Side-chain recognition between an antibody Fv and a Thermotoga DUF234 protein

The starting design is an antibody Fv that sits across a short helix and the neighbouring loops of a DUF234 domain-containing protein from Thermotoga. All structures here are predicted, and every verdict on binding comes from scoring their interfaces, with nothing measured.

Target sequence: MYVCKHCGSAMNKDVEIDIVGIKGNTLYVGECKWSNKKIDVRVLDRLRSKVPYLLKDLQVDNLSVVYYLFSRSGFDGLKETEEVKLVELKDLFR

Starting design: VH: QVQLQQPGTELVNPGASLKMSCKTSGYGFTSNLIHWVKQTPGQGLEWIGAIVLFNESSSYSQKFKGKATLTTDTSSSTAYMQLSSLTSEDSAVYYCARDHDDYLDYWGQGTSVTVSS VL: QIVLTQSPSSLAVSVGEKVTLSCKSSQSLYDDDDNRNELAWYQQKSGRSPKLLLHWASTRASGVPDRFTGSGSGTDFTLTISSVKAEDLAVYYCQQSYTSRYTFGGGTKLEIK

This is the structural model for those sequences.
Amino acid sequence: MYVCKHCGSAMNKDVEIDIVGIKGNTLYVGECKWSNKKIDVRVLDRLRSKVPYLLKDLQVDNLSVVYYLFSRSGFDGLKETEEVKLVELKDLFR
Amino acid sequence: QVQLQQPGTELVNPGASLKMSCKTSGYGFTSNLIHWVKQTPGQGLEWIGAIVLFNESSSYSQKFKGKATLTTDTSSSTAYMQLSSLTSEDSAVYYCARDHDDYLDYWGQGTSVTVSS
Amino acid sequence: QIVLTQSPSSLAVSVGEKVTLSCKSSQSLYDDDDNRNELAWYQQKSGRSPKLLLHWASTRASGVPDRFTGSGSGTDFTLTISSVKAEDLAVYYCQQSYTSRYTFGGGTKLEIK
């Protein structure tokens, strides 16, 4: 797994995703937030809305997608699932 | 041509529950976050809650916890709100609206709910 | 909970006059992550759904006339209508999206004449 930043244009709009990786048949996309705000449902929805543009840029399909959200300040209203992983940044530095 | 389609009117008895729909169409790769807003006649707008259609993550106004329940049907691109234990105070127009990047860019026409006395 | 206070609660003006509407927030709406103020303005005509006028305090939505401008930052925001038209008869709401728990101001009713 590698961390990379993807920036692309679809319909003349910049698309930026903090973390992009592919392993097997799974696309991993992630967002890191270092602010004092908790990550909420809108961050997840916004990350999901970027995936179709990423798939067009990569010219791939039929991938399962897993969303990673990394927060300095925690989460609000988010449900962790098989497809959505919630990681507090403090847990990365243990 | 973005559309959020809501039923126009609902007449309901006190104490009943009502499940209303918000069918979305006309947009492909845009946001799946739907908000619900109450407006009592002659009054302002009250935010009820919001739900992410694809994973059902949701948030609620404290006032509406226990009153409103938000659900989705991803296959039909429809958001639902159920109001429980209806009273005359629940008589209002209820809007659904699409969230786009932290603002509500499209609104349904509203469902006018009348709870009979 | 973030409280938005709009003033005045109502006003009546003649066509062609300049109007300023105030929205004050109980806390700052400036989002350091996105470098913007999380405030929107809506217009609601009688019997109709709200319509988005401005987002991020000062960005006009598509199709909104130039006479509508937004300004302010942090806690103090203003909607200005530079030359009111008869069709601007409506209630105007501000709304914060700093948190996922949105709140609306109480509204300002604009009457013409």

Binder residues are marked HC for the heavy chain or LC for the light chain, and unmarked residues belong to the target. Numbering is sequential along each chain and follows no antibody scheme.

The heavy chain covers the helix at Val41, Arg42, Asp45 and Arg48. The third LC loop offers backbone hydrogen bonds to Arg42, and LC salt bridges reach Lys37 and Asp76. Each design is made from the best so far, called the parent, and compared with it.

The first design is HC Asn55→Gln/LC Tyr98→Gln. The asparagine grazes Leu44, Lys79 and Val84, while the tyrosine lies against Lys37 and makes backbone hydrogen bonds to Lys37 and Arg42. The design scores level with the parent, which stays. HC Gln55 remains peripheral and LC Gln98 keeps only the bond to Lys37, suggesting that the aromatic ring is dispensable.

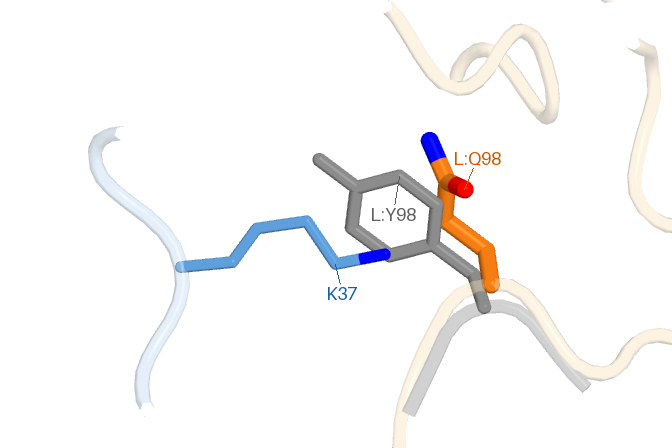
LC Tyr98→Gln is shown beside Lys37, with the old side chain gray, the new one orange and target residues blue. Only one of the repeated predictions is pictured each time, with dashes for its possible hydrogen bonds; the text follows the consensus of the predictions, so the two can differ.

In HC Leu33→Ile/LC Arg101→Lys, the original leucine rests on Arg42 and Asp45, and the arginine pairs with Asp76. Predicted binding is essentially unchanged. Isoleucine covers the same residues, whereas lysine finds no steady partner. The salt bridge may matter little, or new LC contacts with Asn36 and Lys37 may offset its loss.

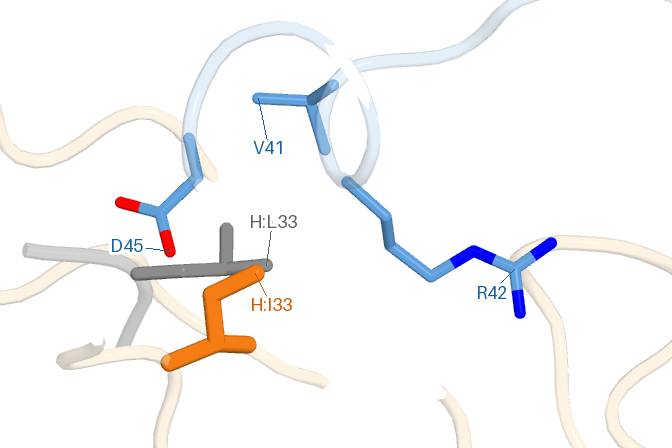
HC Leu33→Ile is shown with Val41, Arg42 and Asp45.

HC Ser57→Trp/LC Arg101→Asn alters the same partner of Asp76, along with a serine that touches Leu78 and hydrogen-bonds to the Lys79 backbone. The modelled interaction is about as strong as before. Tryptophan reaches Val41, Leu44, Arg48 and Val84, while LC Asn101 makes no lasting contact. Added nonpolar burial may balance the lost polar bonds.

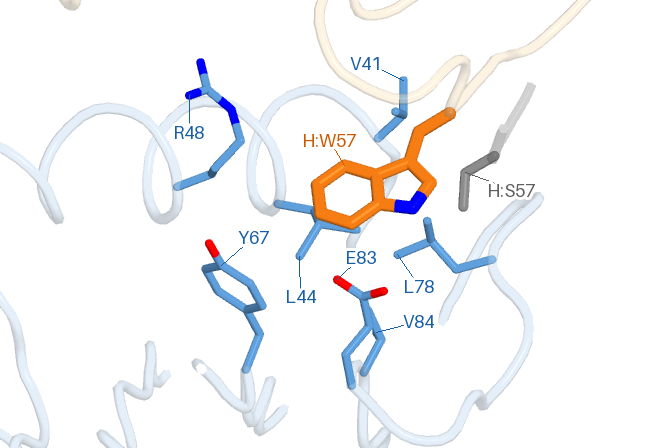
HC Ser57→Trp appears among Val41, Leu44, Arg48, Leu78 and Val84.

HC Phe54→Tyr/LC Arg36→Pro replaces a ring lying on Arg48 and a positive charge close to Arg46. Expected affinity holds steady. Tyrosine adds hydrogen bonds to Asp45 and Arg48, and proline removes the like-charge pairing, but LC Asp31 loses its salt bridge to Lys37. Gains and losses plausibly cancel.

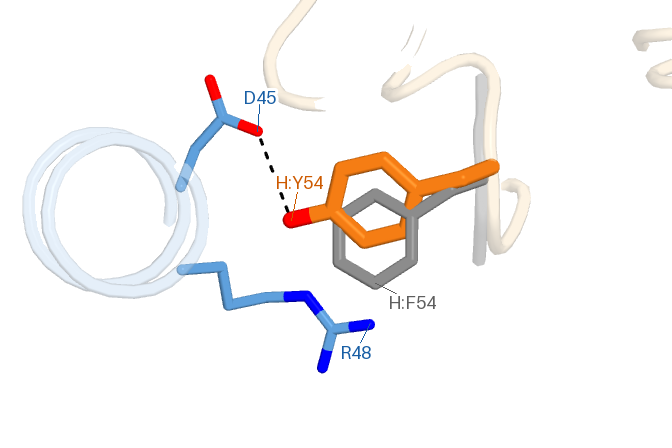
HC Phe54→Tyr is drawn with Asp45 and Arg48, the old binder overlaid on the new pose.

In HC Ser31→Thr/HC Ser59→Asp, the first serine brushes Asp45 and Arg48, and the second has no stable contact. The score does not separate this design from the parent. Threonine stays at the margin, and the new aspartate sits near Asp76, a potential repulsion that appears tolerable at the edge of the site.

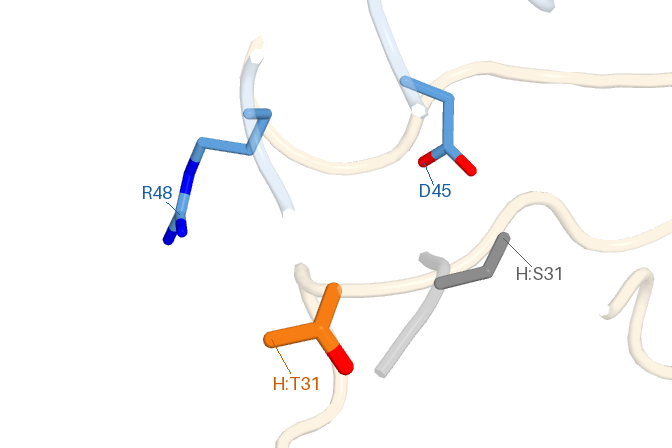
HC Ser31→Thr is shown near Asp45 and Arg48.

LC Arg101→Leu/LC Tyr102→Lys replaces the arginine paired with Asp76 and a tyrosine resting against Arg42. This is a poorer predicted binder, and it has no reliable pose from which to read contacts. Because earlier designs tolerate losing LC Arg101, suspicion falls on the lysine, which would put positive charge beside Arg42, although the leucine cannot be cleared.

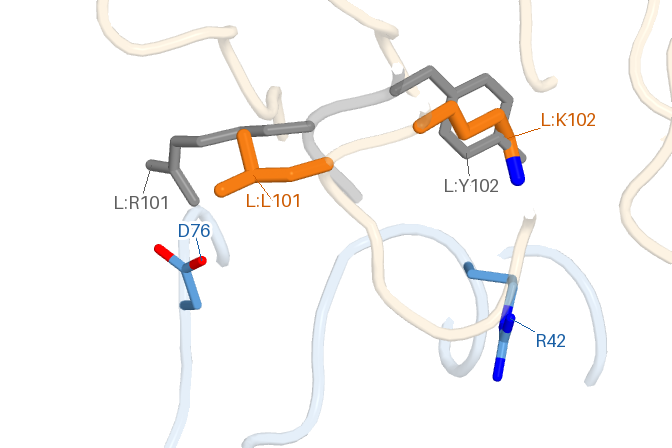
LC Arg101→Leu/LC Tyr102→Lys is shown with Arg42 and Asp76.

Still working from the starting design, HC Ser57→Trp/HC Asp102→Asn changes the serine at Leu78 and Lys79 and an aspartate salt-bridged to Arg42. The modelled interaction gets stronger, and this design becomes the parent. Tryptophan spreads over Val41, Leu44, Leu78, Lys79 and Val84, while asparagine holds Arg42 through packing and a hydrogen bond. Covering that largely nonpolar patch may help, and a neutral amide costs less to bury than a carboxylate. Neither replacement is tested alone, so the credit cannot be assigned.

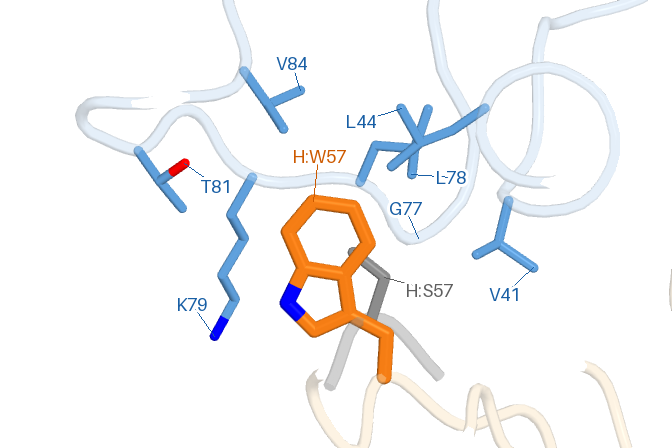
HC Ser57→Trp appears with Val41, Leu44, Leu78, Lys79 and Val84.

Next comes HC Leu33→Ser/LC Asp34→Ser. In the new parent, the leucine leans on Arg42 and the aspartate bridges Lys33 and Arg46. The design scores below the parent. Neither serine engages the target steadily, and HC Ser31 and HC Asn32 lose hydrogen bonds to Asp45. Lost packing and lost charge pairing could both contribute.

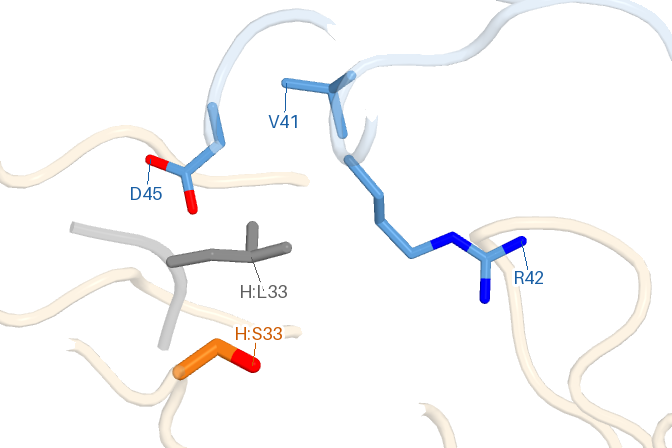
HC Leu33→Ser is shown with Val41, Arg42 and Asp45.

HC Asp101→Ile/LC Asp33→Asn replaces an HC acid paired with Arg46 and an LC acid that touches Lys33 and hydrogen-bonds to Trp34 and Ser35. The pair is expected to reduce affinity. Both new side chains stay in contact but lack those polar bonds, and LC Asp34 also loses its bridge to Arg46. This basic part of the target seems to prefer acidic partners.

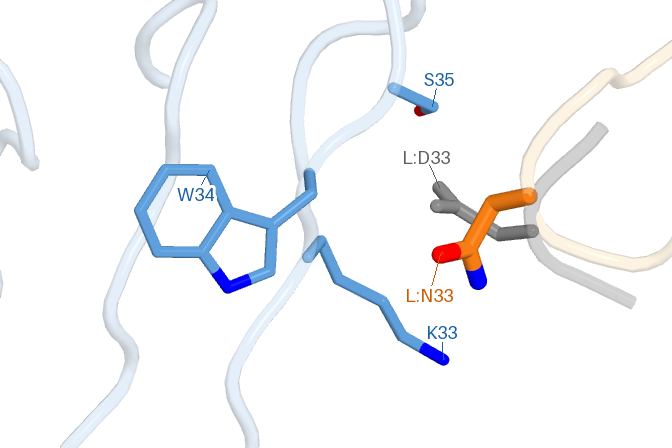
LC Asp33→Asn is drawn beside Lys33, Trp34 and Ser35.

HC Leu33→Asn/LC Ser97→Gln changes residues that meet Arg42, the leucine by packing and the serine by a backbone hydrogen bond. The result is far inferior by the score, and the binder cannot be placed with confidence. A polar group at HC 33 or extra bulk at LC 97 might disrupt the enclosure around Arg42, but no contacts are available to confirm this.

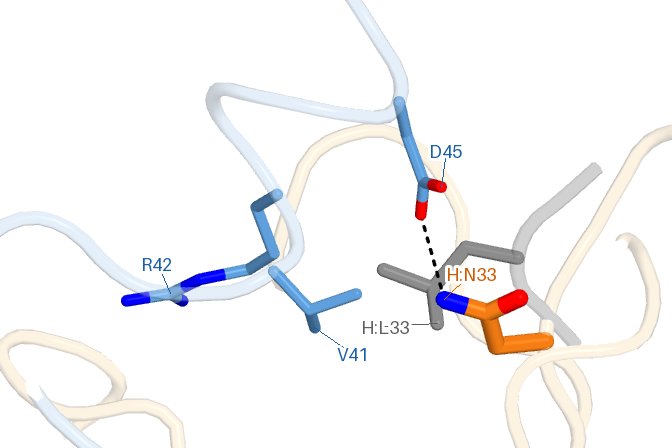
HC Leu33→Asn appears with Val41, Arg42 and Asp45.

HC Val52→Leu/HC Trp57→Ser lengthens a valine touching Val41 and removes the tryptophan spanning the patch around Leu44 and Val84. This is a better predicted binder and takes over as parent. HC Leu52 reaches Leu44 and Asp45, and the restored serine regains Leu78 and the Lys79 backbone. HC Leu33 adds packing on Val41 and Asp45, and HC Phe54 on Tyr67, although HC Asn102 loses its hydrogen bond to Arg42. Leucine may supply enough nonpolar cover to let a small polar residue serve the adjacent loop.

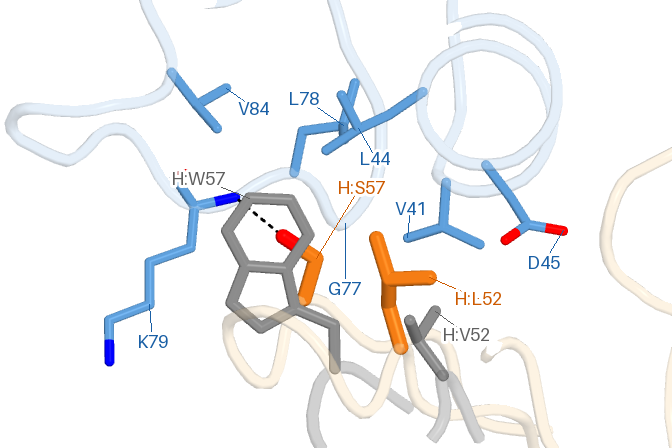
HC Val52→Leu/HC Trp57→Ser is shown with Val41, Leu44, Asp45, Leu78 and Lys79.

In HC Phe54→Met/HC Asn55→Asp, the outgoing ring contacts Arg48, Tyr67, Glu83 and Val84, and the asparagine bonds to the Lys79 backbone. The modelled interaction gets weaker. Methionine only skims Arg48, which now pairs with the aspartate, and HC Ser57 and HC Ser58 lose their hold on Gly77 through Lys79. The new salt bridge apparently fails to repay the release of that loop.

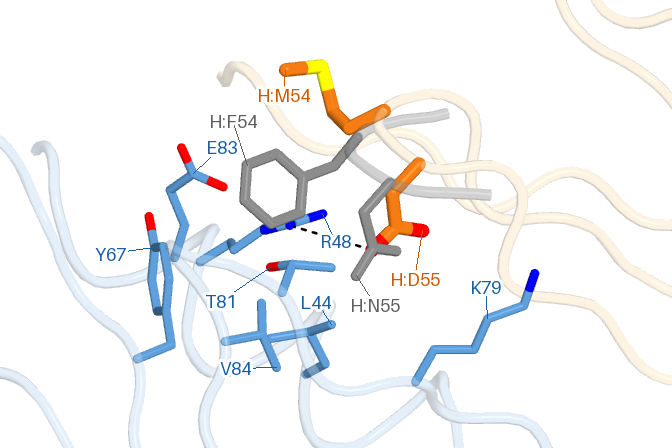
HC Phe54→Met/HC Asn55→Asp appears with Arg48, Tyr67, Lys79 and Val84.

HC Asn55→Phe/HC Asp101→Leu exchanges the polar partners of the Lys79 backbone and Arg46 for hydrophobic residues. It scores far below the parent. The new ring lies on Leu44, Arg48, Tyr67 and Val84, but HC Phe54 gives up Tyr67 and Val84, and HC Ser57 leaves Leu78. Leucine touches Arg46 without balancing its charge. Polar bonds are thus lost, probably for little net gain in packing.

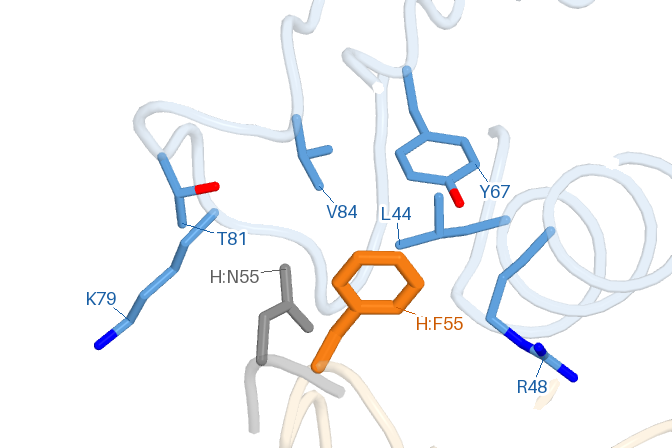
HC Asn55→Phe is drawn among Leu44, Arg48, Tyr67, Lys79 and Val84.

HC Phe54→Met/HC Ser59→Thr again replaces the ring at Arg48, Tyr67, Glu83 and Val84, now together with a serine lacking any steady contact. The design is superior by the score and becomes the parent. Methionine fits against Leu44, Arg48 and Tyr67, and threonine lightly touches Val41, Asp76 and Gly77, while some hydrogen bonds to Asp45 and Lys37 disappear. A flexible side chain may suit HC 54 provided HC Asn55 still holds the loop, which would fit the earlier result with aspartate. The threonine may also contribute.

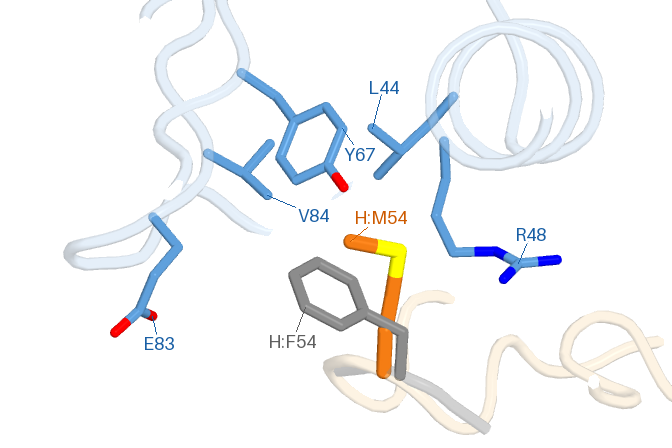
HC Phe54→Met is shown with Leu44, Arg48, Tyr67, Glu83 and Val84.

LC Asp34→Glu/LC Tyr98→Leu changes an acid paired with Arg46 and a tyrosine that now only grazes Lys37 and Arg42. Predicted affinity stays much the same, and the parent is kept. Glutamate preserves the salt bridge, and leucine makes a backbone hydrogen bond to Arg42, again suggesting that the LC 98 side chain matters little.

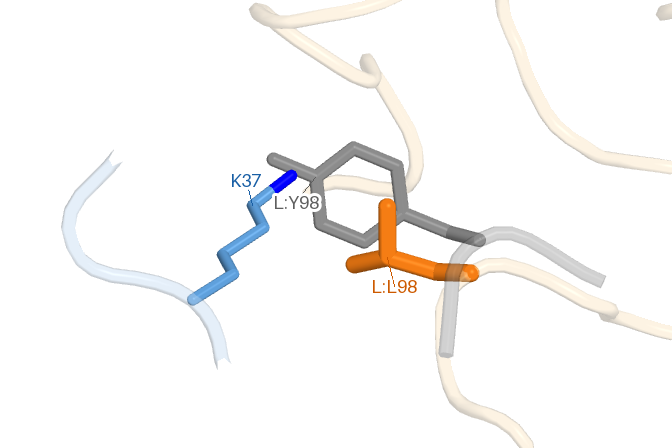
LC Tyr98→Leu appears beside Lys37.

In LC Asp32→Trp/LC Asp34→Glu, the first aspartate has no steady partner and the second pairs with Arg46. The design scores on a par with the parent. Tryptophan remains unengaged and glutamate keeps the bridge, so charge seems more important than length at LC 34.

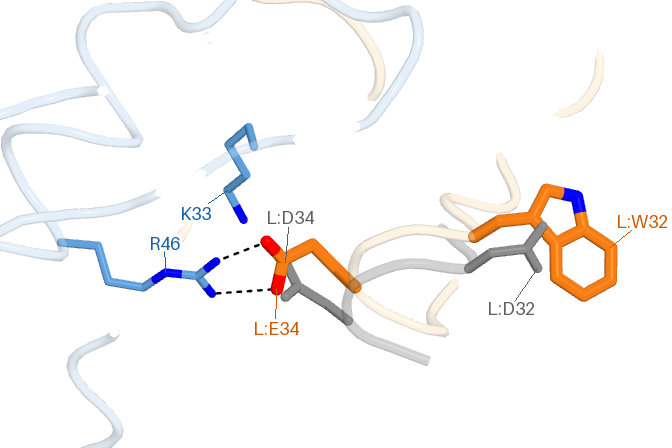
LC Asp32→Trp/LC Asp34→Glu is shown with Lys33 and Arg46.

HC Thr30→Phe/HC Leu52→Arg replaces a threonine hydrogen-bonded to Arg48 and the leucine seated on Val41, Leu44 and Asp45. It is a far poorer predicted binder. Phenylalanine finds no stable contact, and although arginine pairs with Asp45, the pose shifts and HC Leu33 comes away from Val41, Arg42 and Asp45. A long charged side chain probably fits this nonpolar seat badly, and the lost threonine bond may add to the cost.

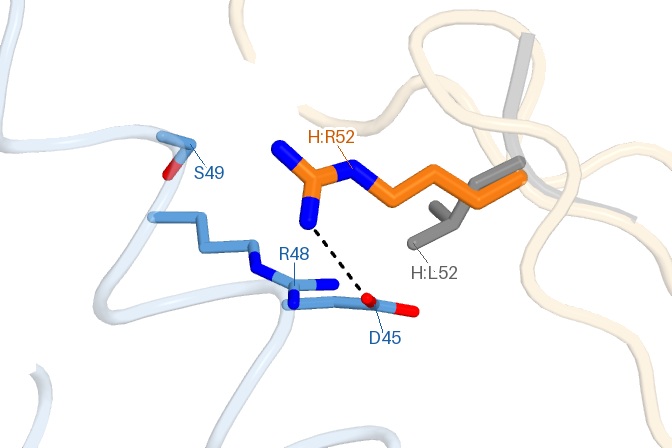
HC Leu52→Arg is drawn with Asp45, Arg48 and Ser49, the old binder overlaid on the new pose.

The best design overall carries HC Val52→Leu/HC Phe54→Met/HC Ser59→Thr/HC Asp102→Asn, with the light chain unchanged. It scores far above the start, and its interface is predicted with confidence.

Final design: VH: QVQLQQPGTELVNPGASLKMSCKTSGYGFTSNLIHWVKQTPGQGLEWIGAILLMNESSTYSQKFKGKATLTTDTSSSTAYMQLSSLTSEDSAVYYCARDHDNYLDYWGQGTSVTVSS VL: QIVLTQSPSSLAVSVGEKVTLSCKSSQSLYDDDDNRNELAWYQQKSGRSPKLLLHWASTRASGVPDRFTGSGSGTDFTLTISSVKAEDLAVYYCQQSYTSRYTFGGGTKLEIK

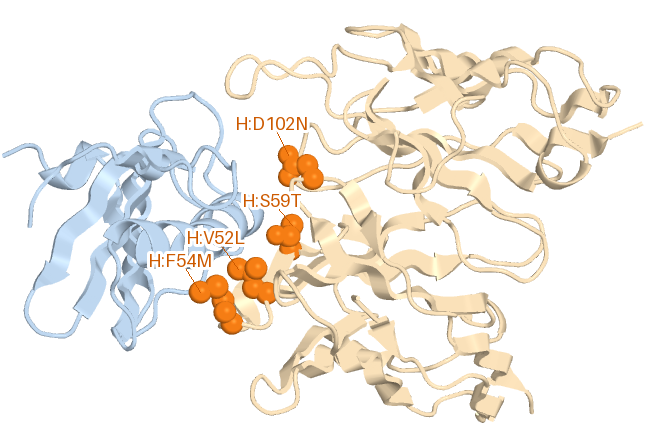
The final complex is shown with the target pale blue, the binder pale orange and side chains that differ from the start as orange spheres.

Because the replacements come in pairs, preferences at single positions are inferences. Along the target helix, the predictions favor medium-sized nonpolar side chains: leucine or isoleucine at HC 33, leucine at HC 52 and methionine at HC 54. Small polar residues border them, with HC Thr30 and HC Asn32 bonding to Arg48 and Asp45, and HC Asn55, HC Ser57 and HC Ser58 holding the backbone at Gly77 and Lys79. Arg42 is enclosed by HC Asn102, LC Tyr102 and backbone hydrogen bonds from LC Ser97 and LC Thr99, with no need for a salt bridge. Arg46, by contrast, appears best served by acids at HC 101 and LC 34.

The predictions tolerate variation at LC 32 and LC 98. They disfavor designs with polar residues at HC 33, positive charge at HC 52 or LC 102, aspartate or phenylalanine at HC 55, or neutral replacements for the acids facing Lys33 and Arg46. They favor keeping helix packing and loop hydrogen bonds together over gaining a salt bridge at the expense of either.